# Substitutions in a nanobody against a bacterial multi-ubiquitin domain-containing protein

The starting design is a 115-residue nanobody that rests its CDR2 and nearby framework against the target's strands and adjoining loops. All structures and binding outcomes here are predictions from modeled complexes, not measurements.

Target sequence: MNQVDSQSAAAQQVPPAAKPDKHVVTVTVDGQAKEVARGNHLVSEFKASVGVPADYELDQVVDGEFKPLADDATLHIKGGEVFVSHVRRGGSS

Starting nanobody: QVQLQESGGGLVQAGGSLRLSCAVSGITISDSRLYWYRQAPGKQRELVAIIFPNDFTVYADSAKGRFTISRDNTKNTVYLQMDNLKPEDTAVYYCNAEFDRSDYWGQGTQVTVSS

Numbering runs sequentially along each chain, without an antibody scheme. Binder L47, I50 and V58 pack on target F66. In CDR2, F52 lies on target D30 and V84, and F56 on target T28, G31 and V82. Binder R33, R101 and D103 form salt bridges with target D30, D55 and R89, respectively.

Each variant is compared with the parent sequence, the best design so far.

## F56→Q/D103→W

F56→Q/D103→W, compared with the parent sequence, is predicted to reduce affinity. Glutamine replaces a packing ring, and tryptophan cannot form the salt bridge to target R89. Either could matter, but the variant has no reliable pose to inspect.

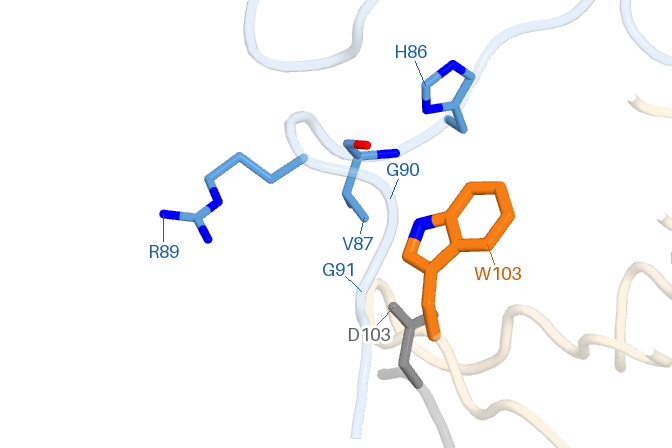
Binder D103→W near target H86, V87 and R89, with the old side chain gray, the new one orange and target residues blue. These views use one predicted model apiece and draw its polar contacts as dashes; the discussion ignores those that don't recur across predictions.

## F56→L/Y59→H

The F56→L/Y59→H variant is predicted to bind less tightly than its parent. Binder Y59 only grazes the target, so suspicion falls on leucine, which may cover target T28, G31 and V82 less well than a flat ring. The pose is too uncertain to confirm this.

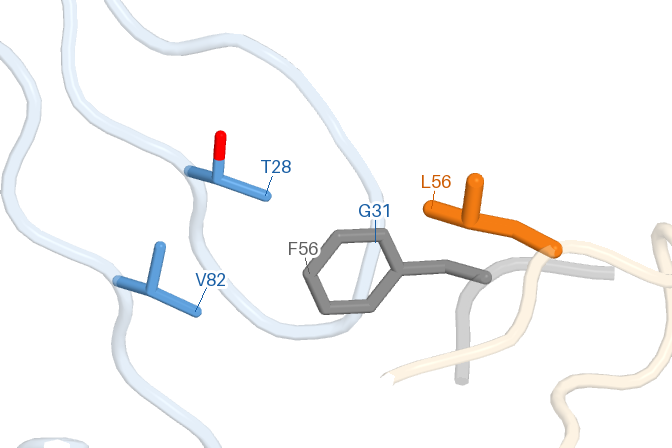
Binder F56→L beside target T28, G31 and V82.

## Y35→S/E98→M

The thing to know about Y35→S/E98→M is that it weakens the predicted interaction. Binder Y35 has no steady contact to lose, and E98 merely brushes target Y56 and V87. The contacts do not explain this result, and the new pose is unresolved.

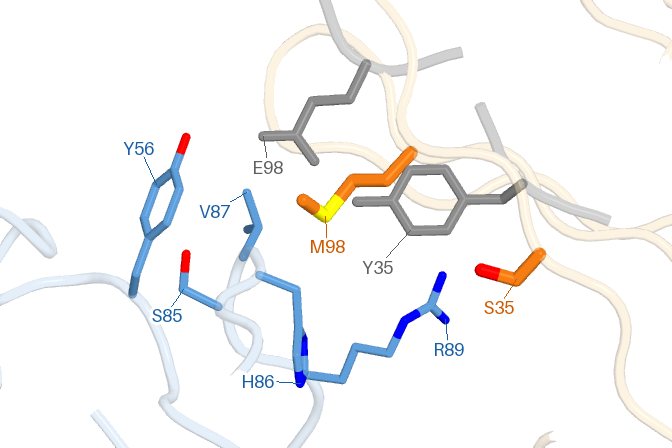
Binder Y35→S/E98→M near target Y56, S85, H86 and V87.

## F52→Y/R101→V

F52→Y/R101→V is expected to lower affinity. It adds a hydroxyl to the ring lying on target D30 and V84, and removes the charge paired with target D55. No dependable pose emerges, and the two effects cannot be separated.

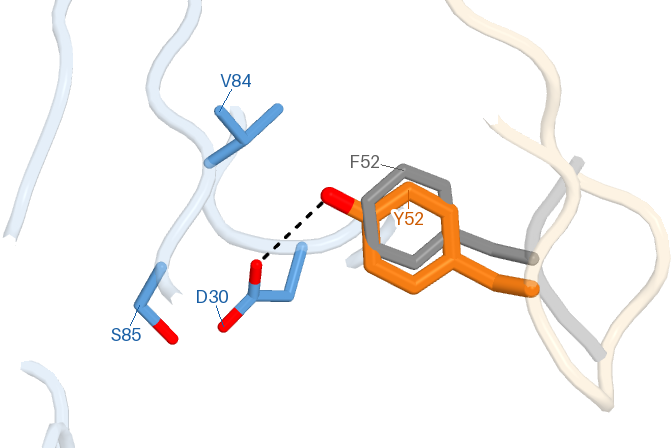
Binder F52→Y beside target D30, V84 and S85.

## R33→S/D103→N

R33→S/D103→N is predicted to roughly preserve affinity. Both positions give up their salt bridges, and the pose shifts. Binder N103 hydrogen-bonds to target Y56 and packs on V87, while binder Y35 reaches the backbone of target S85. These gains, with extra packing on target V84 and F66, may offset the losses. The parent stays.

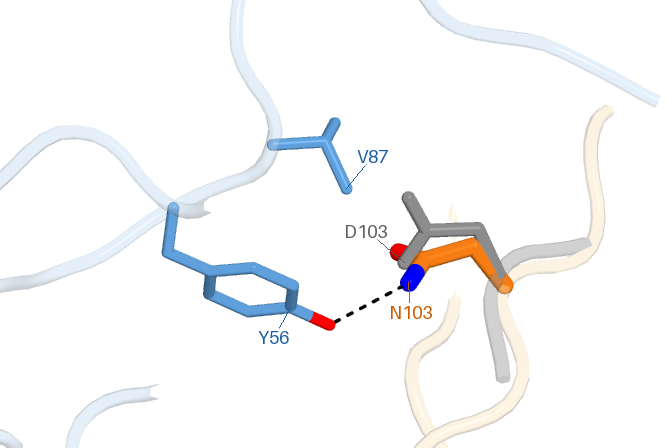
Binder D103→N near target Y56 and V87, with the old binder laid onto the new pose.

## D31→I/R101→G

The modeled D31→I/R101→G complex is less tightly bound than the parent's. Binder D31 has no steady partner, while glycine removes the side chain that reaches target D55 and Y56. The variant cannot be placed with confidence, so the cause remains open.

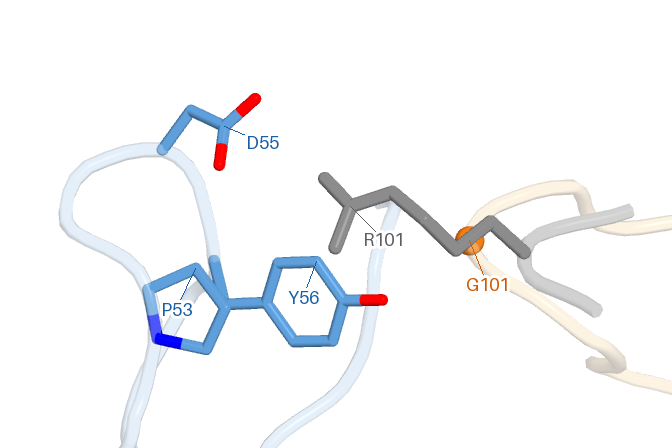
Binder R101→G near target P53, D55 and Y56.

## F52→S/F56→Y

F52→S/F56→Y weakens the predicted interaction. Tyrosine retains a ring at binder position 56, but serine is probably too small and polar to cover target D30 and V84. That is an inference, since no trustworthy pose is available.

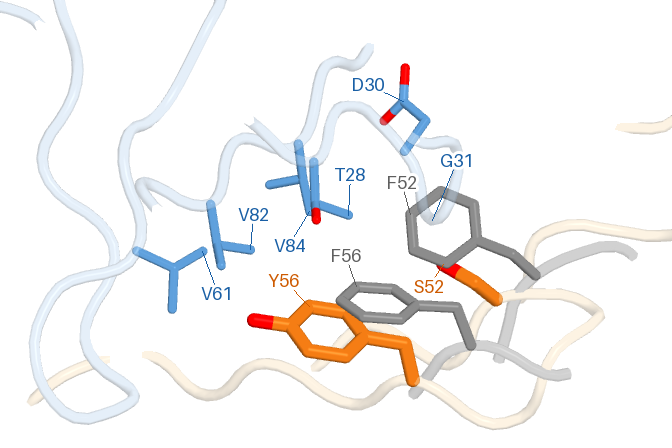
Binder F52→S/F56→Y among target T28, D30, G31, V82 and V84.

## Y35→T/R101→Y

Y35→T/R101→Y is expected to leave affinity largely intact. Binder T35, like the tyrosine, makes no lasting contact. Y101 only skims target D55, Y56 and V87, and binder R33 stops packing on target D30. The D55 salt bridge thus appears dispensable. The parent is kept.

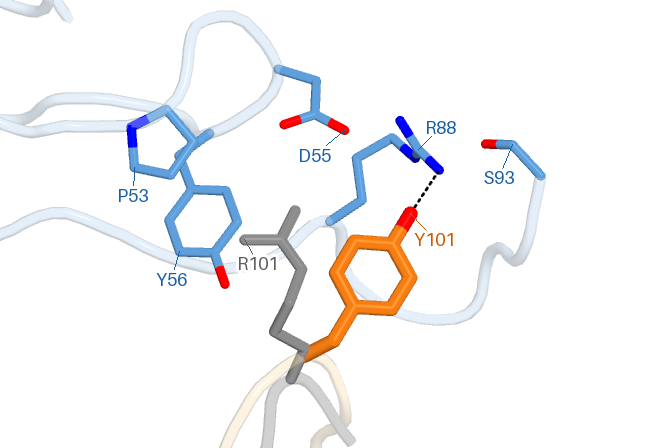
Binder R101→Y near target P53, D55 and Y56.

## Y35→M/F52→L

Y35→M/F52→L is predicted to hold affinity about level. Binder M35 has no steady partner, and L52 keeps target D30 but loses V84, while binder R101 gains packing on target P53. A smaller hydrophobic side chain seems tolerable at 52, though the parent remains.

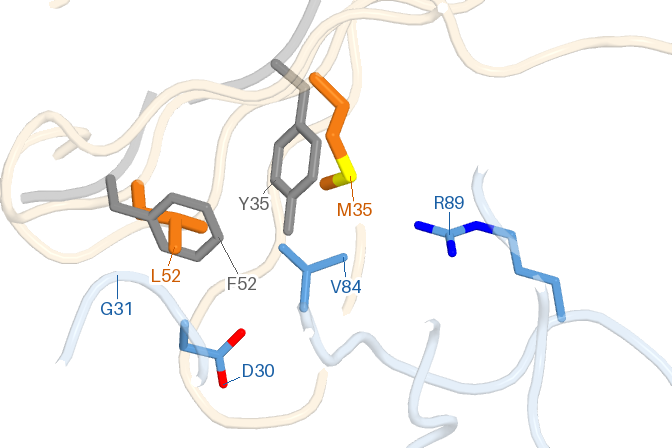
Binder Y35→M/F52→L near target D30, G31, V84 and R89.

## F56→Y/S102→F

The F56→Y/S102→F variant is predicted to bind more tightly and becomes the parent sequence. Binder Y56 packs on the same target T28, G31 and V82, and F102 makes no steady contact, so the contacts leave the gain unexplained. Tyrosine's acceptability here does point to F52→S as the earlier pairing's problem.

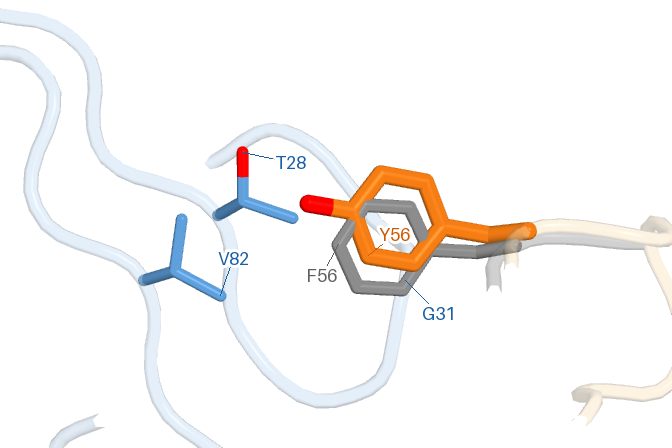
Binder F56→Y beside target T28, G31 and V82.

## I50→F/D103→Q

I50→F/D103→Q weakens the modeled interaction and leaves the pose in doubt. In the current parent, binder I50 fits against target F66 and V84, where a bulkier ring may be crowded. Glutamine also removes the charge facing target R89, though asparagine did so earlier without a net predicted cost.

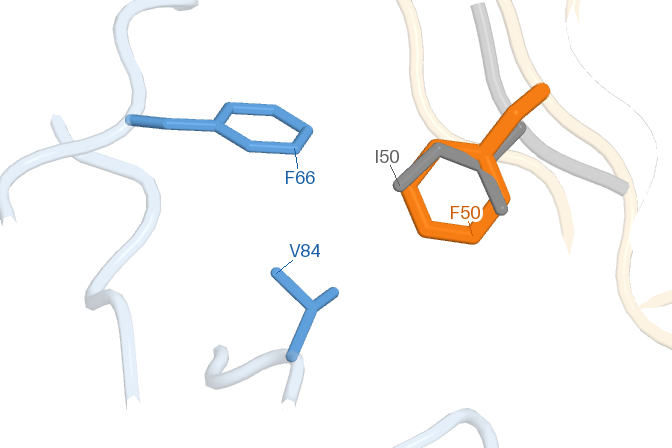
Binder I50→F beside target F66 and V84.

## R33→K/D103→S

R33→K/D103→S is expected to raise affinity greatly, and both substitutions carry forward. Binder K33 keeps the salt bridge to target D30 and the hydrogen bonds to S85. S103 trades the bridge to target R89 for packing on V87. Binder Y35 now bonds to the target's S85 backbone and to H86, on which it also packs. The smaller side chains may allow a closer fit along this strand.

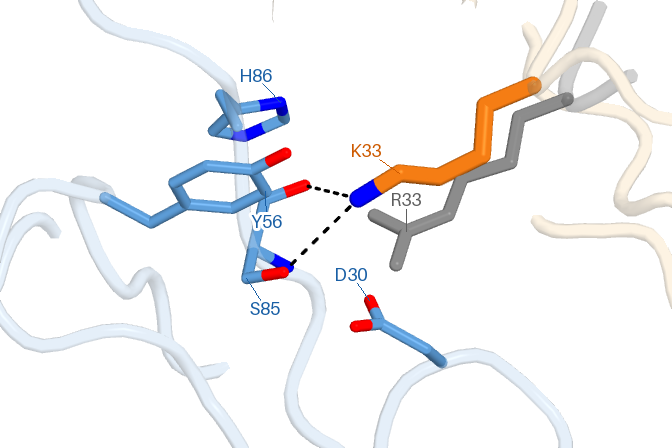
Binder R33→K near target D30, S85 and H86.

## F52→Y/R101→F

F52→Y/R101→F is predicted to reduce affinity sharply. Binder Y52 gains a hydrogen bond to target D30 but leaves V84, and F101 exchanges target P53 and D55 for Y56. Binder Y37 engages target R89, while binder Y35 loses its bond to target H86. New hydrogen bonds need not help, since polar groups must shed water to form them.

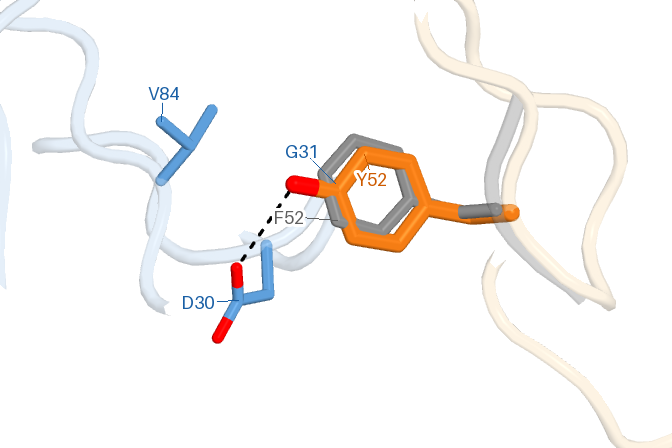
Binder F52→Y beside target D30, G31 and V84.

## I50→Y/N54→L

The I50→Y/N54→L variant is predicted to bind far less tightly, with no convincing pose. A ring again replaces the isoleucine next to target V84, consistent with crowding. However, leucine also cannot supply binder N54's hydrogen bond to the target G31 backbone.

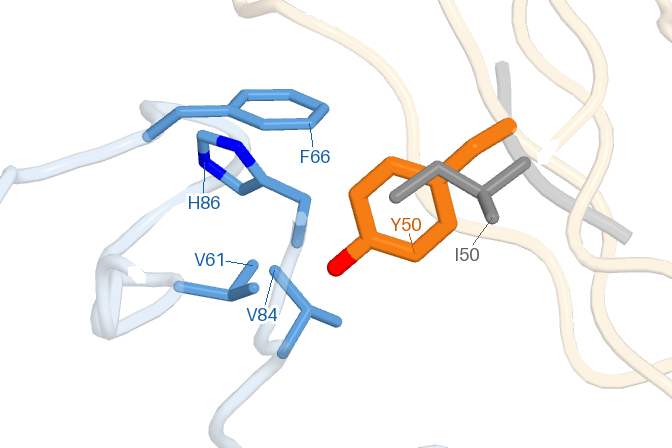
Binder I50→Y among target V61, F66, V84 and H86.

## K33→N/F52→Y

K33→N/F52→Y greatly weakens the predicted interaction. The shorter, neutral N33 loses target D30 and S85, and binder Y35 again loses its bond to target H86. Binder Y52 bonds to target D30 and this time retains V84. Every variant carrying Y52 has fared worse, though each has a second substitution.

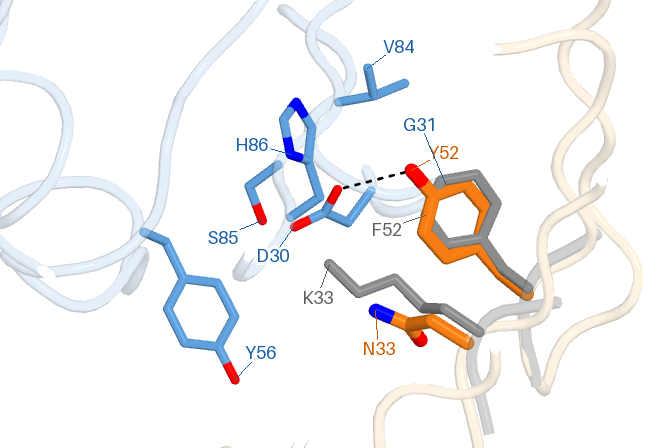
Binder K33→N/F52→Y near target D30, V84, S85 and H86.

## Y35→S/R101→G

Y35→S/R101→G is expected to raise affinity greatly and is adopted. Binder S35 gives up target S85 and H86, and G101 gives up P53 and D55. Binder K33 exchanges its salt bridge to target D30 for a hydrogen bond to H86. Removing bulk may let the binder settle differently, but the contacts hardly explain so large a gain. Both substitutions appeared in losing variants earlier, so context evidently matters.

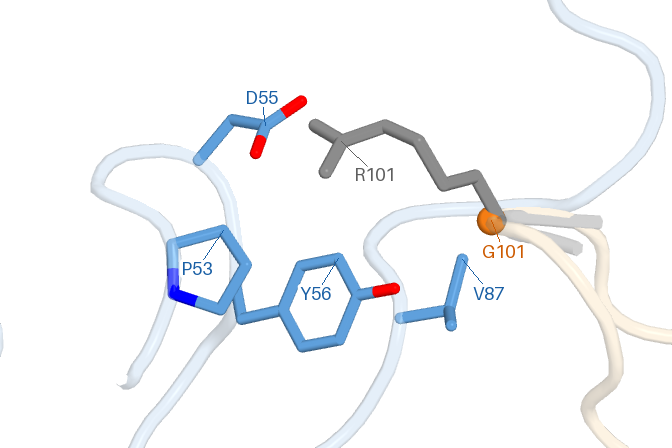
Binder R101→G near target P53, D55, Y56 and V87.

## The final design

The best design carries R33→K/Y35→S/F56→Y/R101→G/S102→F/D103→S. It has a confidently modeled interface and is predicted to bind far more tightly than the start.

Final nanobody: QVQLQESGGGLVQAGGSLRLSCAVSGITISDSKLSWYRQAPGKQRELVAIIFPNDYTVYADSAKGRFTISRDNTKNTVYLQMDNLKPEDTAVYYCNAEFDGFSYWGQGTQVTVSS

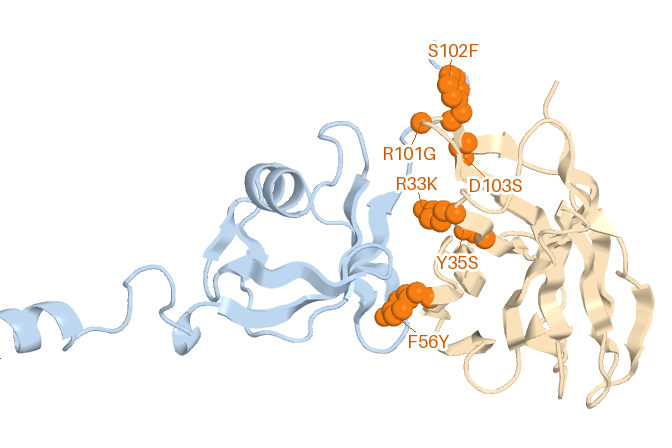
The whole final complex, with the target pale blue, the binder pale orange and side chains that differ from the start as orange spheres.

## What this target wants

The predictions favor hydrophobic cover for target V61, F66 and V84, supplied by binder L47, I50, F52 and V58. They also favor an aromatic at binder 56 over target T28 and G31. Binder N54 and D61 add hydrogen bonds to the backbones of target G31 and G64.

Along target S85 to V87, the favored arrangement has binder K33 bonding to S85 and H86, E98 packing on H86 and V87 and bonding to the V87 backbone, and small residues at 35, 101 and 103. Binder F102 rests on target G91. None of the starting salt bridges survives.

The predictions argue against rings at binder 50, serine or tyrosine at 52, glutamine or leucine at 56, and replacing K33 or N54 in the later designs. Because substitutions always came in pairs, each of these cautions is an inference.